A binder for this glutaredoxin domain-containing protein faces a surface of mixed chemistry. Aromatic rings and methionines lie beside charged side chains and loops with exposed backbone, so an antibody must cover greasy patches without leaving polar groups buried and unpaired.

The target sequence: MKKVSIYSTPWCVYCKMAKKFFEANKINFEEHDVASDAKSRDEMIKKTGQMGVPVIDVGGKIVIGFDQLKLKELLGLK

The starting antibody Fv: VH: QVQLQQSAAELARPGASVKMSCKASGYSLTDLVIHWIKQRPGQGLEWIGYIYLESGLTEYNQKFRDKTTLTADKSSSTAYMQLSSLTSEDSAVYYCARPAGYSDVLAYWGQGTLVTVSA VL: QAVVTQESALTTSPGETVTLTCRSSTGAVALLGNANWVQEKPDHLFTGLIGGTSNRMPGVPARFSGSLIGDKAALTITGAQTEDEAIYFCALGYGKDRVFGGGTKLTVL

In silico complex, binder last:
């Protein structure tokens, strides 16, 4: 089972949509609030070179933004 | 070109309701989110809320929850905002705005709909 | 409620570098994780410039840049032009809400 993590902020609309997508497809995920957790924020910036959310990590593969096509591919969904 | 075309100005009496529209055209019409913003004369901008057209999911600034209703027609890429129980404080220009791509940046704005509430 | 504070007005000249700032009453902007900059030109013409604190929107000239400076967000115009005369709004996110600053009127003389 691939590990899924999402870097998010409370206001982020597409972060909310990504989490709903994971829930609808029964994908477990960890959430990192980059507004309140400086360590997670620095980690996201180090991984992506930018500060925008969502950033989604699927088993080490980084998806910037709520790119559903790429997420379905990485998660093996139809 | 990405465009947001808003409906015409409204003149209304206190206690009435008005419903305005915001039609998106151009690229990036899937997963569209439309935000609504209020600007009163001589005052700044106030965020009202958004609607995600695909599902109809909404989020409101609490200040506007009892004043506004956001709806959408996904097939026409059109969002609607209804203002109810109008008072003079509702007189303003109302904008719709949308992100570029999947960021939460209000990159593209409509031209605004002027609402005038007078006795 | 949180207050977002911007300079009310700034004056610059063509070719000069000018920096507009955006402060949160609740503390450092970095803790909010997101700042947006929007330009208003005459006749209510609004365009988004910067999101995610530093990401420039499509079609926005490279002279516009966003950053964090100390506890504030900043919009820097490097080599200001006469057409940059406008009102600039900052917006910050607080939970599910978005709060705009009062706007900075930039005059280019």
């Amino acid at each position: 089972m691939k590990k899924v993590s999402i870097y998010s902020t409370p206001w982020c609309v597409y972060c909310k949509m990504a989490k709903k997508f994971f829930e609808a497809n029964k994908i477990n995920f960890e959430e990192h609030d980059v507004a309140s957790d400086a360590k997670s924020r620095d980690e996201m910036i180090k991984k992506t070179g930018q500060m925008g959310v969502p950033v989604i990590d699927v088993g080490g593969k980084i998806v910037i933004g709520f790119d559903q096509l790429k997420l379905k591919e990485l998660l093996g969904l139809k | 070109q990405v465009q947001l075309q808003q409906s015409a100005a409204e003149l209304a009496r206190p206690g009435a309701s008005v419903k305005m529209s915001c039609k998106a055209s151009g690229y990036s019409l899937t997963d569209l989110v439309i935000h609504w913003i209020k600007q009163r004369p001589g005052q700044g901008l106030e965020w009202i809320g958004y609607i995600y057209l695909e599902s109809g999911l909404t989020e409101y600034n609490q200040k506007f929850r009892d004043k506004t209703t956001l709806t959408a027609d996904k097939s026409s890429s059109t969002a609607y905002m209804q203002l109810s129980s109008l008072t003079s404080e509702d007189s303003a220009v109302y904008y719709c705005a949308r992100p570029a791509g999947y960021s939460d940046v209000l990159a593209y704005w409509g031209q605004g709909t002027l609402v005038t509430v007078s006795a | 409620q949180a207050v977002v504070t911007q300079e009310s007005a700034l004056t610059t000249s063509p070719g000069e570098t000018v920096t507009l700032t955006c402060r949160s009453s609740t503390g450092a902007v970095a803790l909010l994780g997101n700042a947006n900059w929007v330009q208003e030109k005459p006749d209510h013409l609004f365009t988004g410039l910067i999101g995610g604190t530093s990401n420039r929107m499509p079609g926005v000239p490279a002279r516009f840049s966003g950053s964090l400076i100390g506890d504030k967000a900043a919009l820097t115009i490097t080599g200001a032009q006469t057409e940059d005369e406008a009102i600039y709004f900052c917006a910050l996110g607080y939970g599910k809400d978005r709060v705009f600053g009062g706007g900075t009127k930039l005059t280019v003389l």

Residues are numbered sequentially along each chain, not by an antibody convention, and antibody residues are marked VH or VL. Every structure and change in binding described here was predicted by computer, and none was measured at the bench.

In the starting model, VH V33, Y50, Y52 and L57 lay against the target helix bearing V13, Y14 and M17. CDR-H3 reached target W11, C12, Y14, G65 and F66, while VL touched target W11 and M51. Each mutant was made from the working design, the best one so far, and compared with it.

The first mutant was VL G33->L, at a CDR-L1 glycine that only grazed target M51. Predicted binding was essentially unchanged. The leucine found no lasting partner on the target, and the glycine was kept.

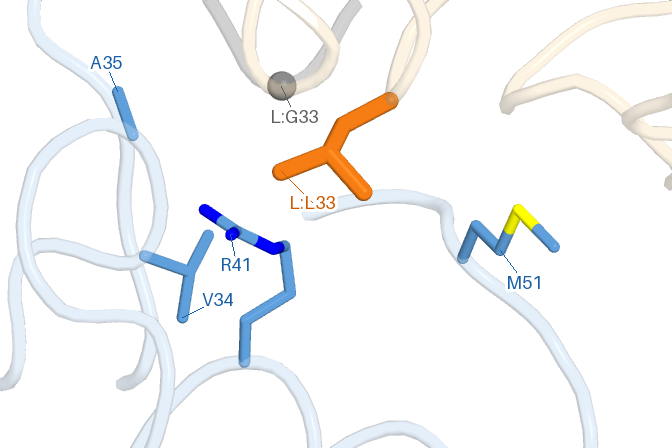
VL G33->L with target V34, A35, R41 and M51; in close-ups the old side chain is gray, the new one orange and target residues blue. Throughout, dashed lines are the polar contacts of just the one model drawn; the text goes by what most predictions agree on, which may be fewer bonds.

VL N55->L replaced a CDR-L2 asparagine that brushed target Q50 and G52. This mutant was a better predicted binder and became the working design. The leucine made no stable contact itself, but VL L68 now rested against target M51, so the benefit may have been indirect.

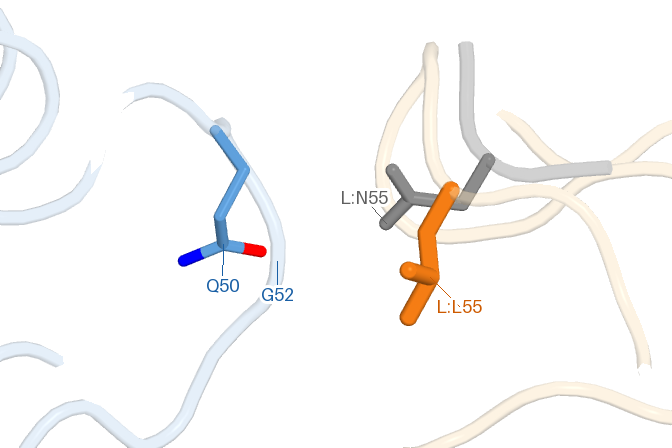
VL N55->L with target Q50 and G52.

In CDR-H3, VH G101->Q added a polar side chain where glycine had just reached target Y14. Predicted binding was weaker, and the complex could not be modelled reliably. With no new contacts to inspect, one can only suppose that this loop did not readily accommodate glutamine.

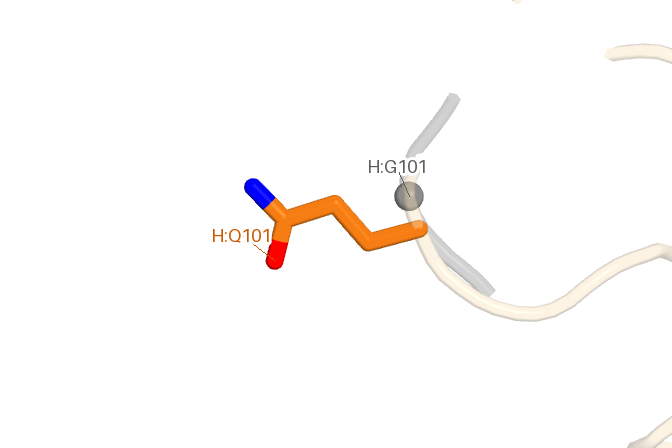
Close-up of VH G101->Q, with no target residue near enough to draw.

VL N34->K + G93->Y changed an asparagine that lay against target W11 and a glycine that skimmed it. The result was a much poorer predicted binder, with no dependable placement on the target. Larger side chains may have crowded the tryptophan, though neither mutation could be blamed individually.

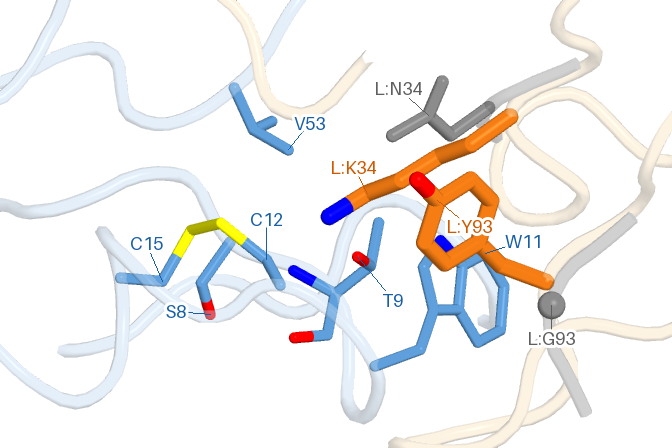
VL N34->K + G93->Y, overlaid on the earlier pose, with target S8, T9, W11, C12, C15 and V53.

VH P99->E exchanged a proline resting on target Y14 for an acid. Predicted binding weakened, and the model was unsure where the antibody sat. Removing proline loosens a backbone, and a partly buried carboxylate needs polar partners, which this loop may not have let it reach.

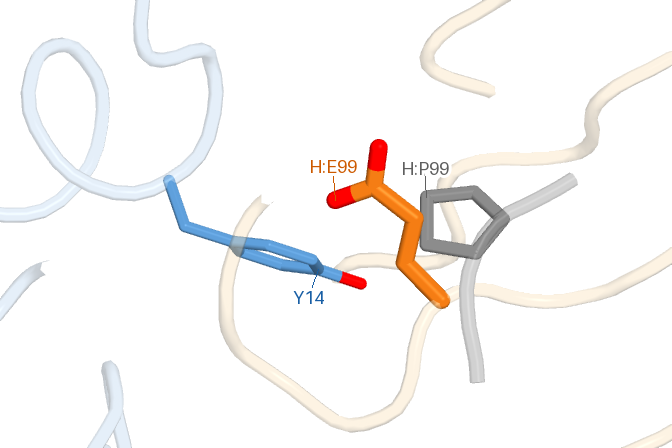
VH P99->E with target Y14.

VH P99->E + G101->Q + Y102->A combined those two CDR-H3 mutations with removal of a tyrosine that spread across target Y14, G65, F66 and D67. Predicted binding was stronger, and all three were carried forward.

VH E99 hydrogen-bonded to the backbone of target V13 and lay against V13 and Y14. VH Q101 contacted target Y14 and F66 and bonded to the F66 backbone, while VH A102 touched target I64. The VH V33 backbone gained a hydrogen bond to target Y14, and VL N34 gained one to the target M51 backbone, although VH D104 left target V13. Since the glutamate and glutamine had each been unfavorable alone, removing the bulky ring plausibly made room for them. The alanine was never tested by itself, so the gain belonged to the combination.

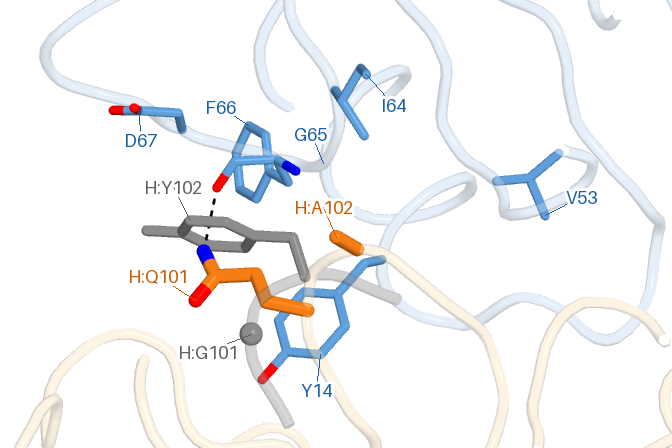
VH Y102->A + G101->Q, with the old binder overlaid on the new pose, near target Y14, V53, I64, G65, F66 and D67.

VH E99->L then put a hydrocarbon in place of the glutamate that touched target V13 and Y14 and bonded to the V13 backbone. Predicted binding was far weaker, with no trustworthy model of the complex. Backbone NH groups at the start of a helix often need an acceptor. Glutamate could apparently supply one in the remodelled loop, whereas leucine could not.

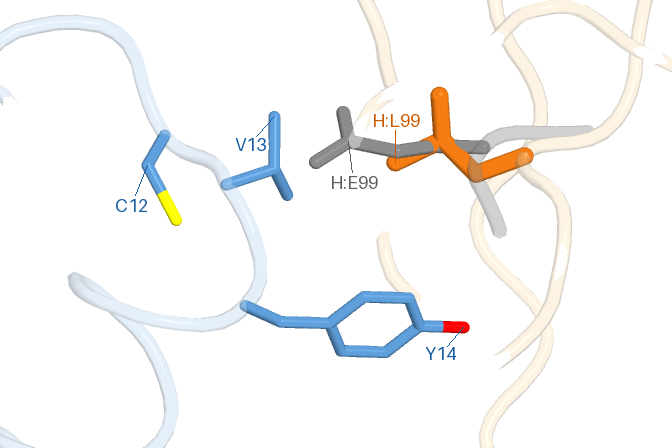
VH E99->L with target C12, V13 and Y14.

VL G33->D returned to the CDR-L1 glycine, which now lightly touched target A35. It gave a poorer predicted binder. The aspartate only grazed target W11, while VH A102 lost target I64, VH D104 lost its packing on target W11, and the VL A30 backbone lost a hydrogen bond to target R41. A small shift of the whole interface seemed likely.

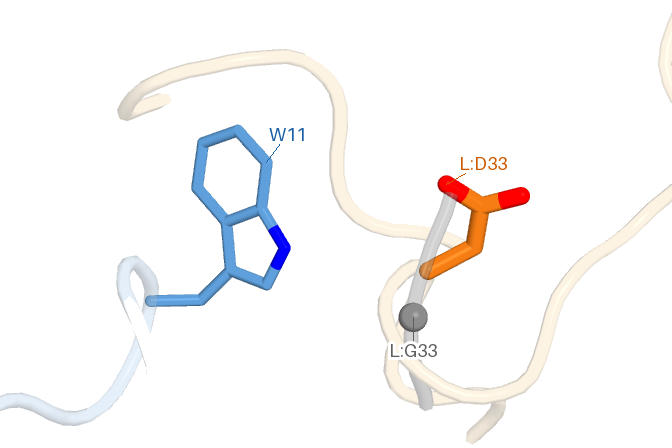
VL G33->D, with the old binder overlaid on the new pose, near target W11.

In CDR-H2, VH Y50->D replaced a tyrosine lying on target V13. Predicted binding became much weaker, and no convincing arrangement emerged. A short, charged side chain was probably a poor substitute for a broad ring over this nonpolar patch.

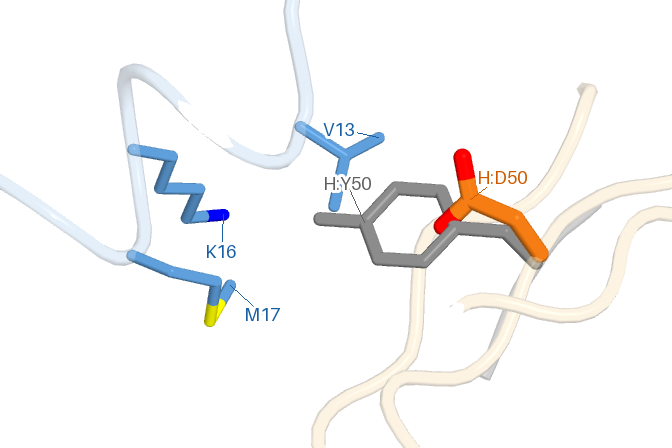
VH Y50->D, overlaid on the earlier pose, with target V13, K16 and M17.

VL G52->R altered a CDR-L2 glycine in glancing contact with target M51 and G52. This was a far poorer predicted binder whose position remained uncertain. Light contact by a glycine need not mean spare room, and arginine may have been too large so near the target loop.

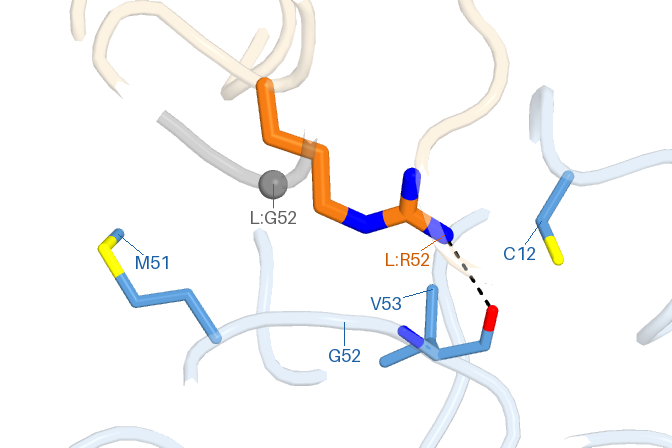
VL G52->R with target C12, M51, G52 and V53.

VL G33->N offered a neutral amide in place of the glycine beside target A35. Predicted binding was weaker. The asparagine scarcely reached target W11. VL L32 gained contact with target A35, but VH A102 lost target I64, and the hydrogen bonds from VL A30 to target R41 and VL N34 to target M51 disappeared. Charge alone was therefore unlikely to explain the aspartate result. Leucine had been tolerated in the starting design, so the difficulty may have been short polar side chains or the altered interface.

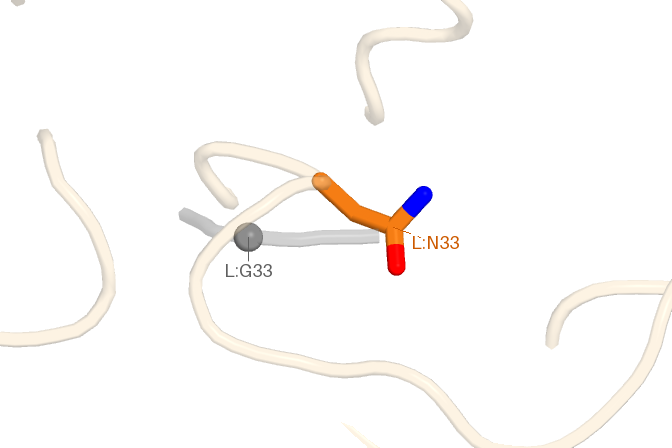
VL G33->N, with the old binder overlaid on the new pose and no target residue near enough to draw.

VH D31->N + D104->Q turned two acids into amides. VH D31, in CDR-H1, had hydrogen-bonded to target Q68 and, through its own backbone, to target Y14. VH D104 had lain against target W11 and bonded to it. The pair made a better predicted binder and entered the working design.

VH N31 kept its predecessor's bonds and added one to the target F66 backbone, and VH Q104 settled against target C12. VH Y50 reached target M17, VH Y52 bonded to target Q68, and the VH E99 backbone bonded to target Y14. Meanwhile VH A102 left target I64, and the VL A30 and N34 hydrogen bonds were lost. Unlike a carboxylate, an amide can donate to a backbone carbonyl and is cheaper to bury. That may have helped, but the two mutations were not separated.

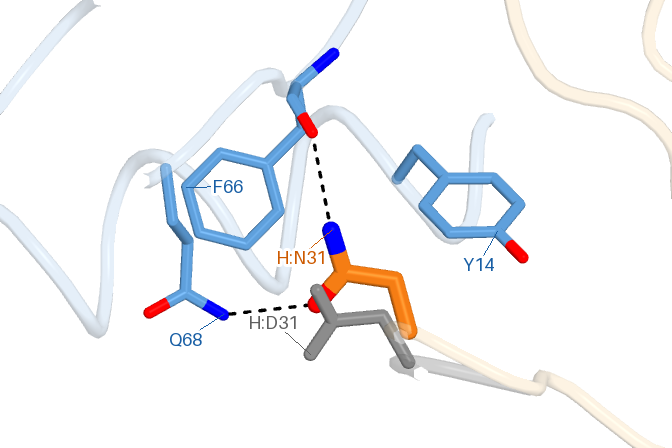
VH D31->N with target Y14, F66 and Q68.

VH N31->D + H35->L restored the acid where asparagine bonded to target Y14, F66 and Q68, and replaced a histidine at the fringe of target V13. Predicted binding was much weaker, leaving no credible structure. Losing the amide donor could have contributed, as could disturbing the histidine's support of the neighboring loops.

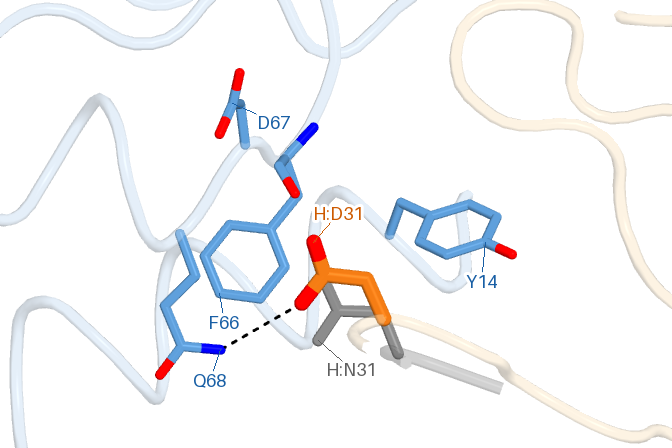
VH N31->D with target Y14, F66, D67 and Q68.

VH N31->T changed that same hydrogen-bonding asparagine on its own. The mutant was a poorer predicted binder. Threonine kept the backbone bond to target Y14 but merely rested against target F66 and Q68, and VH Y50 lost target M17. This suggested that the reach and bonding pattern of the amide mattered.

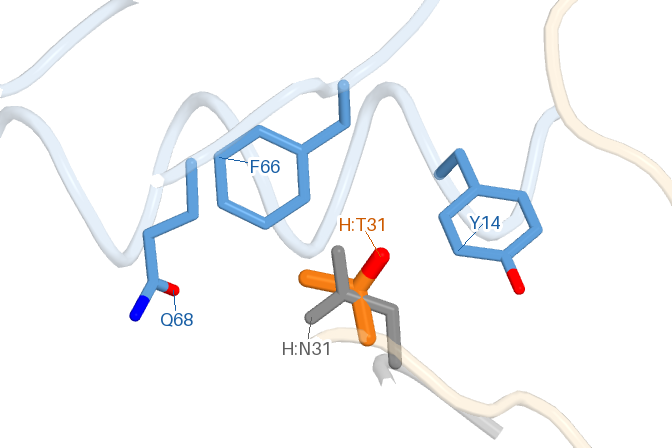
VH N31->T with target Y14, F66 and Q68.

VH Y50->L substituted an aliphatic side chain for the ring that now covered target V13 and M17. It proved a much poorer predicted binder and could not be placed with confidence. Taken with the aspartate result, this implied that the position needed tyrosine's size and shape, beyond simple hydrophobicity.

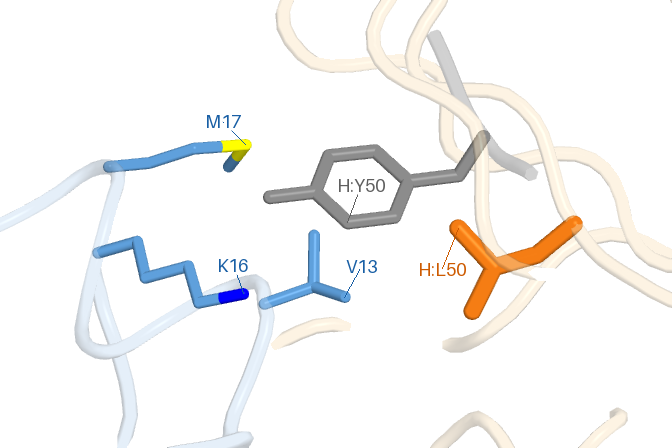
VH Y50->L with target V13, K16 and M17.

VL S54->V changed a CDR-L2 serine at the edge of target M51. Predicted binding was stronger, and valine was retained. It too touched the methionine only lightly. A nonpolar neighbor may suit M51, but the contacts did not explain the gain.

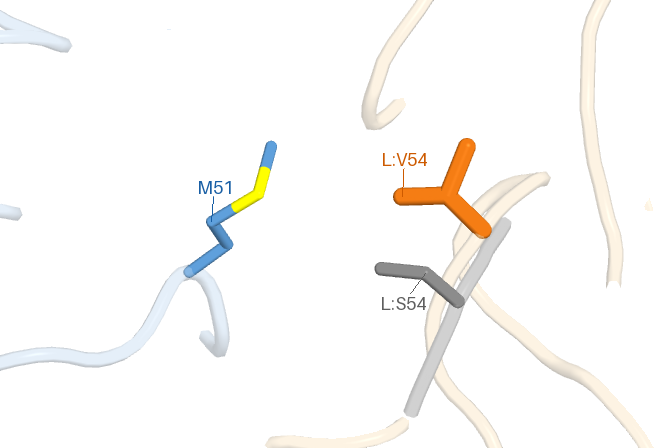
VL S54->V with target M51.

Next door, VL L55->N reversed the earlier mutation, at a leucine that had since come to lie on target M51. The revertant was a better predicted binder and became the working design. Asparagine also lay on M51, VL L31 gained contact with target R41, and the VH E99 backbone lost its bond to target Y14. Each residue had now been preferred once at this position, which suggested that the choice depended on its surroundings.

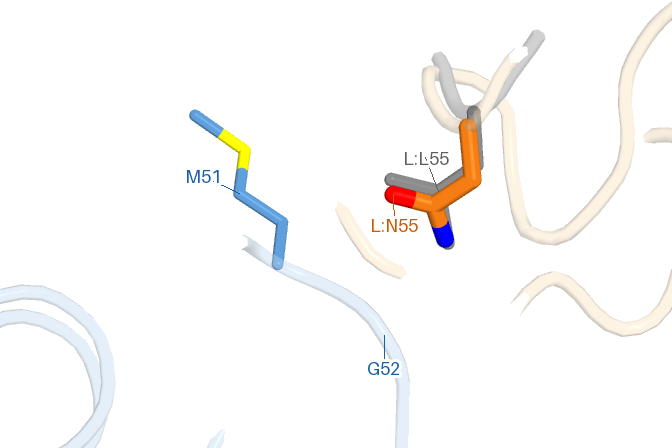
VL L55->N with target M51 and G52.

VH Y52->P replaced a CDR-H2 tyrosine set against target M17. Predicted binding was far weaker. Proline still touched the methionine, VH N31 and V33 moved onto it, and VH N31 also pressed against target F66, but VH Y50 lost target M17. The added contacts apparently could not make up for the missing ring or a distorted loop.

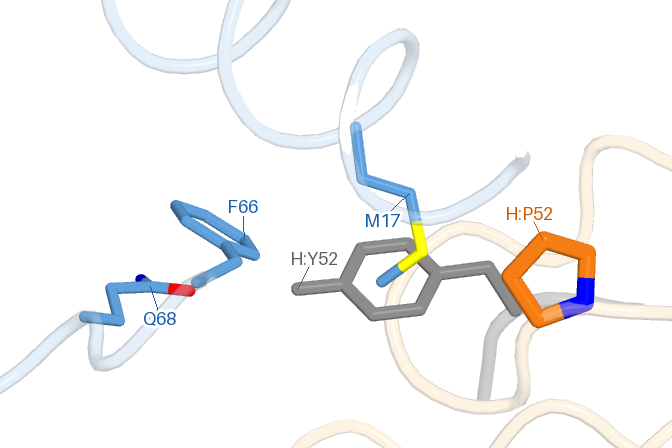
VH Y52->P with target M17, F66 and Q68.

The best design overall was thus the VL L55->N revertant, carrying VH D31->N + P99->E + G101->Q + Y102->A + D104->Q and VL S54->V. It was a far better predicted binder than the starting antibody, with a confidently modelled interface.

The final design: VH: QVQLQQSAAELARPGASVKMSCKASGYSLTNLVIHWIKQRPGQGLEWIGYIYLESGLTEYNQKFRDKTTLTADKSSSTAYMQLSSLTSEDSAVYYCAREAQASQVLAYWGQGTLVTVSA VL: QAVVTQESALTTSPGETVTLTCRSSTGAVALLGNANWVQEKPDHLFTGLIGGTVNRMPGVPARFSGSLIGDKAALTITGAQTEDEAIYFCALGYGKDRVFGGGTKLTVL

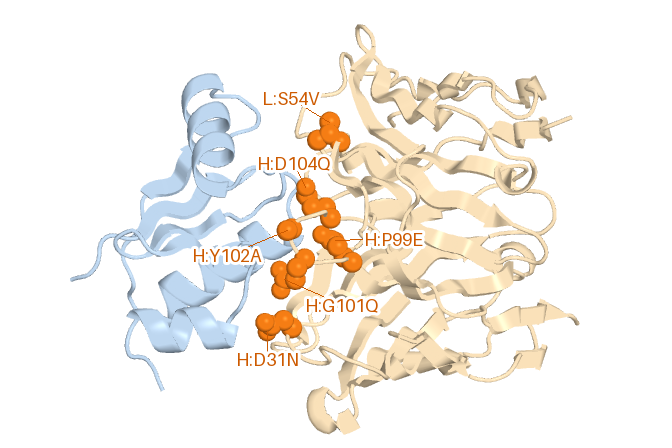
The final complex, with the target pale blue, the binder pale orange and side chains that differ from the start as orange spheres.

The predictions favored broad nonpolar cover over target V13, Y14 and M17, with tyrosines at VH 50 and 52 accompanied by V33 and L57. Around target F66 and Q68 they favored amides, with VH N31 and Q101 both bonding to the F66 backbone. The preferred CDR-H3 combined that glutamine with glutamate at VH 99, although the glutamate only packed against target V13 and Y14 in the final model. It also had a small residue at VH 102, whose backbone ended up bonded to that of target V53, and a glutamine at VH 104 against target C12.

On the VL side, the favored design placed A30 and N34 against target W11, L31 against target R41, and L32, V54 and N55 around target M51. The predictions disfavored a large charged residue at VL 52, enlarging VL 34 and 93 together, short polar residues at VL 33, leucine at VH 99 and loss of either CDR-H2 tyrosine. They also favored judging neighboring CDR-H3 positions together, since mutations that weakened predicted binding alone strengthened it as part of a set.